# Mutations in a minibinder against a Gualtarvirus phage protein

The target was a phage protein from Gualtarvirus, or possibly one domain of it.

Target sequence: MYAYAVVYKDKDGYVEYVKNPDTDSYMLYDNNQTAQKAVSFIKEYYKNLLKPKVITKRRFFKKEIIYERIPDVLRNQYKNILNTITVKKVSIL

Starting binder sequence: MSLREVIAEILRLARRPRAVFPDIDIVIGVLLKDGDEPPEITIEIKAAASEIRTPEFQEVLRELMELARQNPNVRMKIRLVSEEGVEEISN

Co-folded model of the target and the binder:
Amino acid sequence: MYAYAVVYKDKDGYVEYVKNPDTDSYMLYDNNQTAQKAVSFIKEYYKNLLKPKVITKRRFFKKEIIYERIPDVLRNQYKNILNTITVKKVSIL
Amino acid sequence: MSLREVIAEILRLARRPRAVFPDIDIVIGVLLKDGDEPPEITIEIKAAASEIRTPEFQEVLRELMELARQNPNVRMKIRLVSEEGVEEISN
């Protein structure tokens, strides 16, 4: 019997299983299409995290627009997730 | 039953409605806990309220609830998500 999981490769090339961030549960999908929807949702999440953040700061009676970047370590991690995230067929019994 | 066997039986039961209602979505969340706490399984089924009310769907729910009763060493929750809202059934 098979189910589907969402996985990515960590910085060392090992497979990591995506968990629900709210419950910390391992997620199993009953078919490939449902798992692919989850992959698409997760990709969009990480793409958004990679976008520069616009910060409005007040300086000397003026507002300035500043672009905030995430640290390079996190940026590389998120790019690696985006490049390797996929559906994996897993055996149950 | 082992946790693995419970997950397999859940998948077998939850897949039956898909033959009749191909657009339903089934997701199983497995939370492993430390120490003496039982593991937790959440079965989320997204379906139309009209599909949930059918005898075919209700029979599957009855069988899932019996599986939960037979396996008190696993904490099971069933979440039914429809346009009418969320219903939650737990053991």
């Amino acid at each position: 019997m098979y189910a589907y999981a969402v996985v990515y490769k960590d910085k060392d090339g090992y497979v990591e299983y995506v968990k629900n961030p709210d419950t910390d549960s391992y997620m199993l999908y009953d078919n490939n299409q449902t798992a692919q929807k989850a992959v698409s949702f997760i990709k969009e999440y990480y793409k958004n995290l990679l976008k520069p953040k616009v910060i409005t700061k007040r300086r000397f009676f003026k507002k300035e627009i500043i672009y905030e970047r995430i640290p390079d370590v996190l940026r590389n991690q998120y790019k690696n997730i985006l490049n390797t995230i996929t559906v994996k067929k897993v055996s149950i019994l | 039953m082992s946790l693995r066997e419970v997950i397999a039986e859940i998948l077998r039961l939850a897949r039956r409605p898909r033959a009749v209602f191909p657009d339903i979505d089934i997701v199983i969340g497995v939370l492993l806990k430390d120490g003496d706490e039982p593991p937790e399984i959440t079965i989320e089924i997204k379906a139309a309220a009209s599909e949930i009310r059918t005898p075919e769907f209700q029979e599957v729910l009855r069988e899932l609830m019996e599986l939960a009763r037979q396996n008190p060493n696993v904490r099971m929750k069933i979440r039914l998500v429809s346009e009418e809202g969320v219903e939650e059934i737990s053991n």

Nothing was measured in the laboratory: all structures and effects on binding were computed predictions.

## 1. Arg4Phe

Arg4Phe scored about level with the starting design and was not kept. In the binder's first helix, Arg4 had hydrogen-bonded to the backbone of target Ser91 and rested against target Leu93. Phenylalanine preserved only the nonpolar contact, suggesting that the hydrogen bond was dispensable.

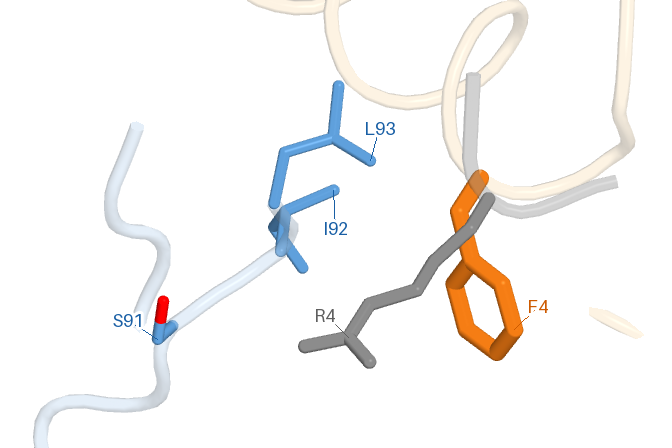
Arg4Phe beside target Ser91, Ile92 and Leu93, with the old side chain in gray, the new one in orange and target residues in blue. Throughout, dashed lines are the polar contacts of just the one model drawn; the description keeps to bonds found in a majority of the models.

## 2. Glu5Arg

Glu5Arg was predicted to leave binding essentially unchanged, and glutamate stayed. Both side chains lay against target Leu93 from the first helix. That contact probably relied on their aliphatic stems, whatever the charge at the tip.

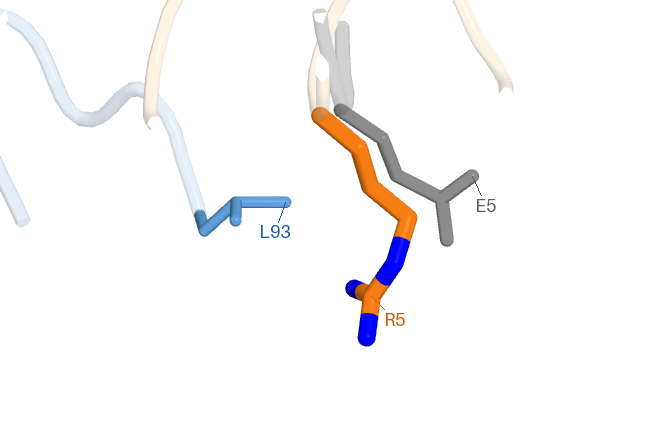
Glu5Arg near target Leu93.

## 3. Glu5Lys + Arg15Tyr

Glu5Lys + Arg15Tyr was expected to hurt binding and was discarded. Lys5 only grazed target Leu93. Farther along the helix, tyrosine lost the hydrogen bonds from Arg15 to the backbone of target Tyr2 and Asp30. The salt bridge from binder Asp25 to target Lys37 also disappeared, as did a backbone hydrogen bond from binder Ile26 to target Asp30. Since position 5 had tolerated a positive charge, Arg15Tyr was the likelier cause.

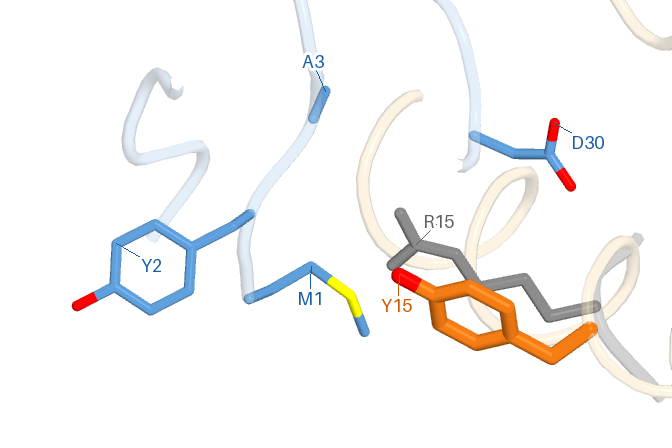
Arg15Tyr with target Met1, Tyr2, Ala3 and Asp30.

## 4. Gly29Phe + Glu40Asp

Gly29Phe + Glu40Asp was predicted to improve binding and became the working design. Gly29, in the binder's first strand, had scarcely reached the target, whereas phenylalanine lay against target Asn20, Ser25 and Met27. Binder Ile7 and Leu11 also gained contacts with target Leu28 and Asp30, respectively. Position 40, in the second strand, had no consistent target contact with either residue. The ring plausibly helped by covering surface that glycine left bare, although neither mutation was tested alone.

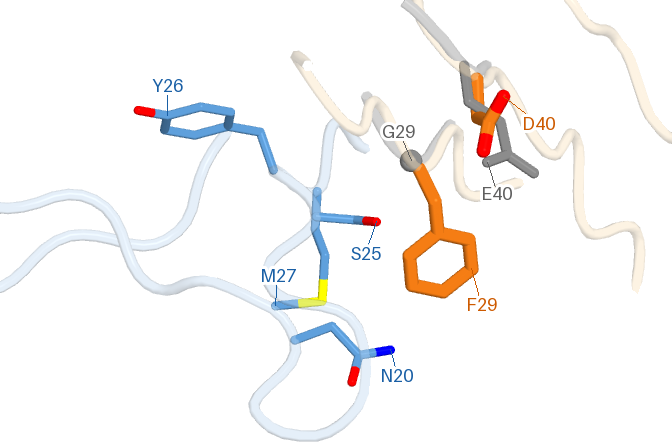
Gly29Phe + Glu40Asp, with target Asn20, Ser25, Tyr26 and Met27.

## 5. Ile28Arg + Val30Phe

Ile28Arg + Val30Phe scored far below the working design and was rejected. Binder Ile28 and Val30 had paired the first strand with the target through backbone hydrogen bonds to its Leu28 and Tyr26, respectively. The candidate could not be placed reliably on the target, so its contacts were unknown. A charge or a bulky ring may have obstructed the close approach that strand pairing requires.

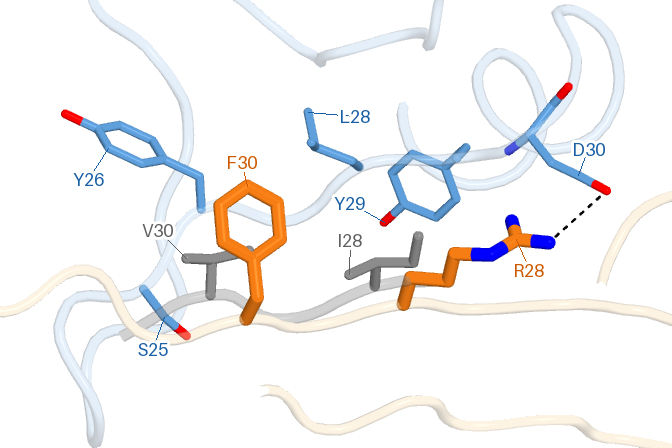
Ile28Arg + Val30Phe near target Tyr26, Leu28 and Tyr29.

## 6. Arg15Phe

On its own, Arg15Phe was predicted to impair binding, so arginine remained. The ring touched target Met1 and Asp30 but could not donate hydrogen bonds to the backbone of target Tyr2 and Asp30. Together with candidate 3, this suggested that a flexible, positively charged donor suited this polar, acidic patch better than an aromatic ring.

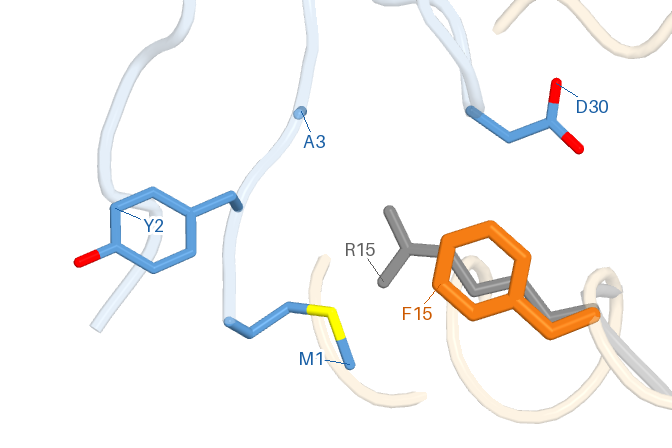
Arg15Phe with target Met1, Tyr2, Ala3 and Asp30.

## 7. Thr54Ser

Thr54Ser scored on a par with the working design and was not adopted. This binder loop position made no lasting contact with the target before or after losing its methyl group.

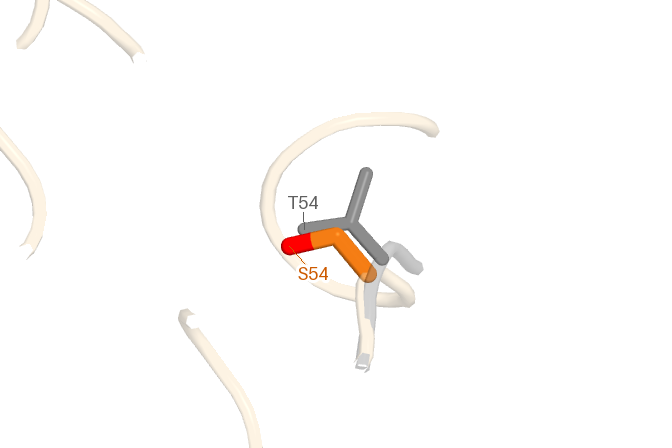
Thr54Ser, with no target residue close enough to be drawn.

## 8. Leu32Glu

Leu32Glu was expected to help binding and was carried forward. In the loop after the binder's first strand, leucine had leaned on target Tyr26. Glutamate kept that contact and added a hydrogen bond, a likely source of the gain, since tyrosine offers both a ring to pack against and a polar hydroxyl.

Binder Leu11, Val27 and Val30 gained contacts with target Ala3, Met27 and Tyr26, respectively. The candidate came out ahead despite losing the Arg15 hydrogen bonds and another from binder Asp25 to target Thr34, so those bonds were apparently not essential.

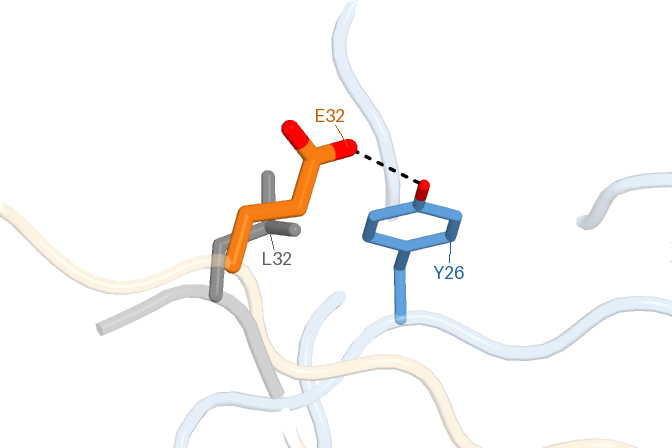
Leu32Glu beside target Tyr26.

## 9. Phe29Glu + Leu31Gly

Phe29Glu + Leu31Gly scored below the working design and was dropped. Glu29 hydrogen-bonded to target Asn20 but gave up the ring's contact with target Met27. Gly31 merely brushed target Ser25, where leucine had covered both Asp24 and Ser25. The Arg15 hydrogen bonds returned, but the polar gains seemingly could not repay the lost packing along the strand. The cost could not be divided between the two mutations.

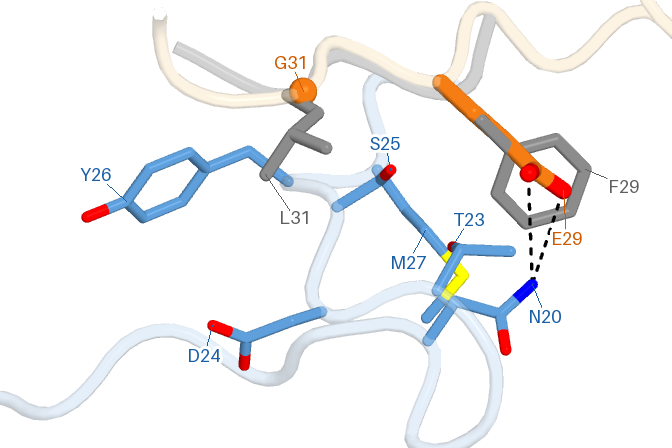
Phe29Glu + Leu31Gly with target Asn20, Asp24, Ser25 and Met27.

## 10. Leu11Lys + Arg18Tyr

Leu11Lys + Arg18Tyr was predicted to impair binding severely and was set aside. In the first helix, Leu11 had nestled among target Met1, Ala3, Asp30 and Ile92, while Arg18 had formed a salt bridge with target Asp30. No trustworthy binding arrangement emerged for the candidate. Either placing a charge in a largely nonpolar site or removing the salt bridge could have been responsible.

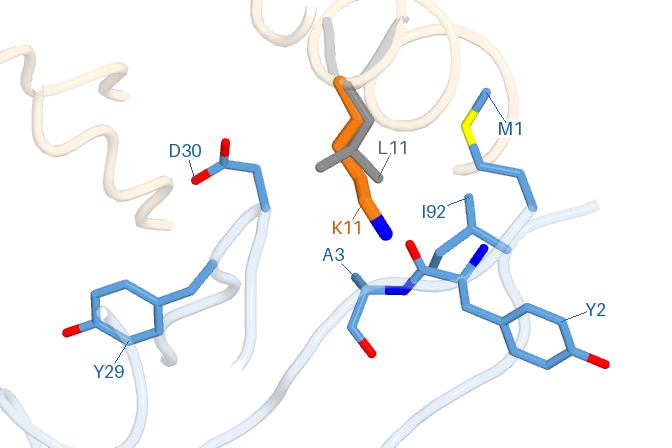
Leu11Lys, laid onto the earlier design's pose, with target Met1, Ala3, Asp30 and Ile92.

## 11. Arg4Ser + Ile7Tyr

Arg4Ser + Ile7Tyr was expected to hurt binding, and the working design stood. Ser4 lost the hydrogen bond to target Ser91. One helical turn away, Ile7 had touched target Leu28 and Ile92, but tyrosine retained only Ile92. Because candidate 1 had shed the same hydrogen bond without penalty, a poor fit of the larger ring at position 7 seemed the more probable explanation.

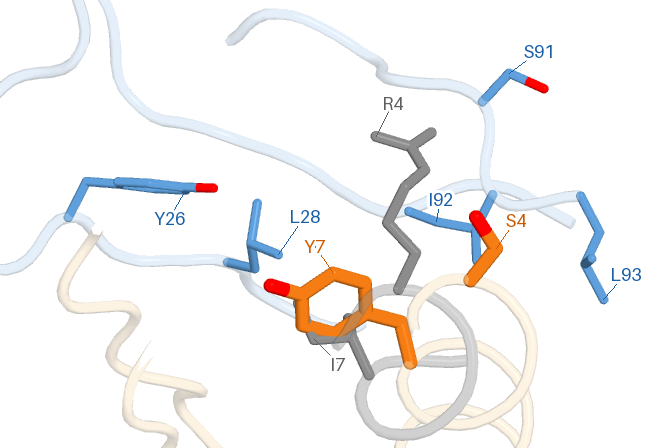
Arg4Ser + Ile7Tyr near target Leu28, Ser91, Ile92 and Leu93.

## 12. Pro17Leu + Asp23Asn + Ile43Val

Pro17Leu + Asp23Asn + Ile43Val scored above the working design and replaced it. None of these binder positions, in the first helix, a loop and the second strand, respectively, had a persistent target contact before or after. Nearby, binder Ala14 came to rest on target Asp30, and Arg15 regained its hydrogen bonds to the target backbone. Replacing proline, which lacks an amide hydrogen, may have settled the helix, but the contacts did not reveal which mutation mattered.

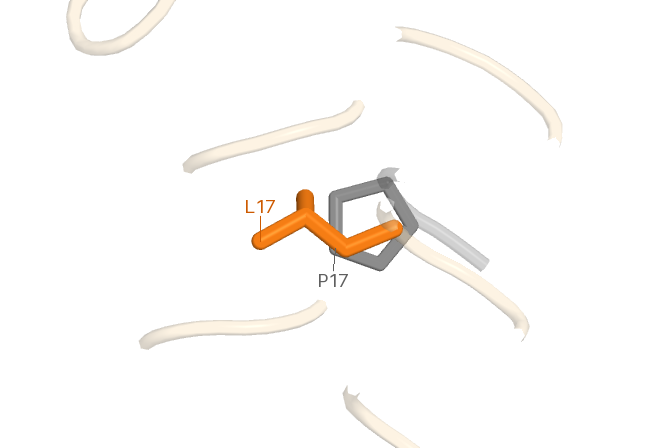
Pro17Leu, with no target residue near enough to be drawn.

## 13. Arg15Lys + Arg18Asp

Arg15Lys + Arg18Asp was expected to hurt binding greatly and was not retained. Both binder arginines had engaged target Asp30, and Arg18 had also touched target Asn31 and hydrogen-bonded to Thr34. The candidate's position on the target was too uncertain to assign contacts. Aspartate at 18 would presumably repel target Asp30, while lysine at 15 kept the charge but lacked arginine's broad hydrogen-bonding head. Their separate effects remained unresolved.

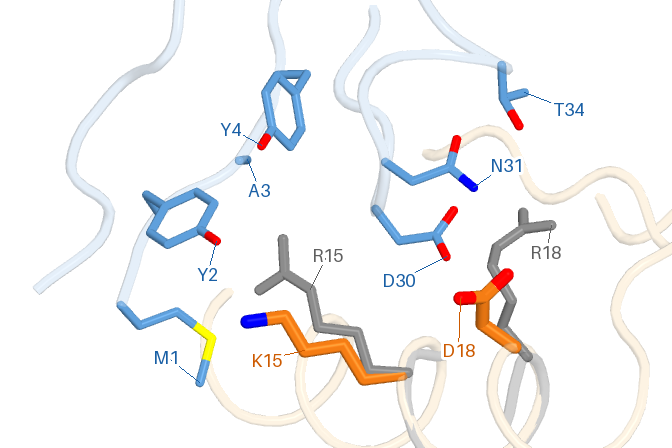
Arg15Lys + Arg18Asp, laid onto the earlier design's pose, with target Tyr2, Asp30, Asn31 and Thr34.

## 14. Ile28Leu + Phe29Tyr + Val30Ile

Ile28Leu + Phe29Tyr + Val30Ile was predicted to make little difference to binding and was not taken forward. The backbone hydrogen bonds from binder positions 28 and 30 survived, and Tyr29 still lay on target Met27. Packing against target Leu28 passed from binder position 28 to 30, while binder Leu11 lost contact with target Ile92. Unlike the mutations in candidate 5, these roughly conserved size and character, which probably allowed the strands to stay paired.

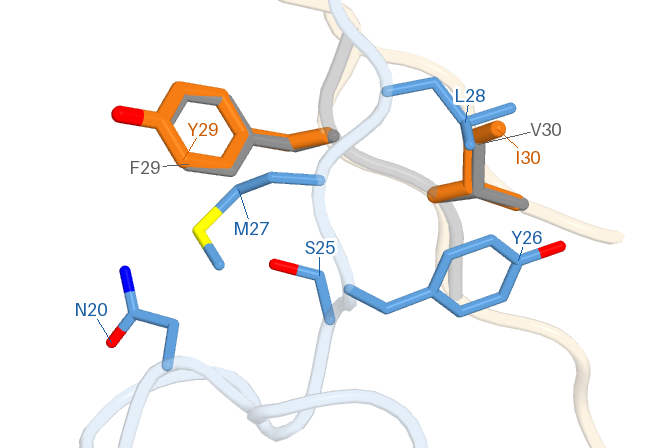
Ile28Leu + Phe29Tyr + Val30Ile, showing the mutations at 29 and 30 with target Tyr26, Met27 and Leu28.

## 15. Ile26Leu

Ile26Leu scored much the same as the working design, which kept its isoleucine. That first-strand residue had rested on target Asp30, whereas leucine only skimmed target Tyr29, Asp30 and Thr34. The original side-chain contact appeared to contribute little.

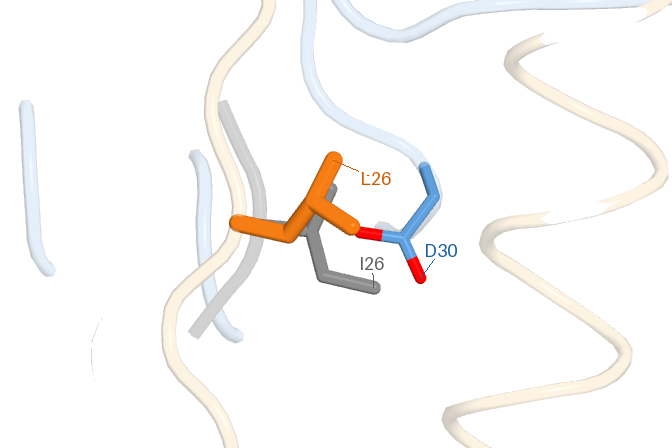
Ile26Leu beside target Asp30.

## 16. Arg4Asn

Arg4Asn was expected neither to help nor to hurt appreciably and was left out. The shorter side chain lost the hydrogen bond to target Ser91 and hardly reached target Ile92 and Leu93. This agreed with candidate 1 and strengthened the suspicion that Ile7Tyr had caused the decline in candidate 11.

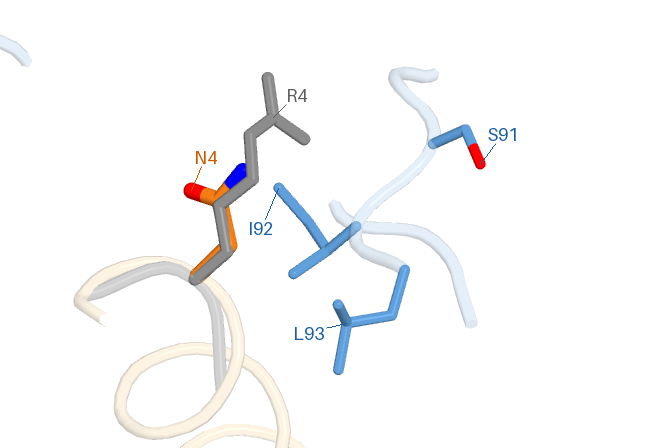
Arg4Asn near target Ser91, Ile92 and Leu93.

## The final design and the target's preferences

The best design was candidate 12, carrying Pro17Leu + Asp23Asn + Gly29Phe + Leu32Glu + Glu40Asp + Ile43Val. It scored far above the starting design, and its interface was predicted with confidence.

Final binder sequence: MSLREVIAEILRLARRLRAVFPNIDIVIFVLEKDGDEPPDITVEIKAAASEIRTPEFQEVLRELMELARQNPNVRMKIRLVSEEGVEEISN

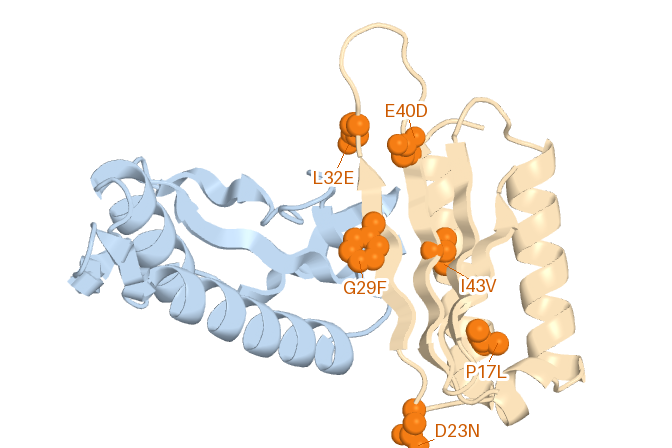
The whole final complex, with the target in pale blue, the binder in pale orange and side chains that differ from the start as orange spheres.

The predictions favored a binder strand paired with target Tyr26 and Leu28, using moderately sized aliphatic residues at binder positions 28 and 30. They also favored an aromatic ring at 29 over target Met27, leucine at 31 against target Asp24 and Ser25, and glutamate at 32 to hydrogen-bond with target Tyr26. In the binder's helix, they favored aliphatic residues at 7 and 11 against the patch around target Ile92, and arginines at 15 and 18 around target Asp30. Binder positions 4, 5, 26 and 54 tolerated the single mutations tried.

The predictions argued against a ring at binder position 15. They also disfavored a ring at 7, charge at 11 or 28, bulk at 30, loss of packing at 29 and 31, and loss of arginine at 18, although each of these was tested only alongside another mutation.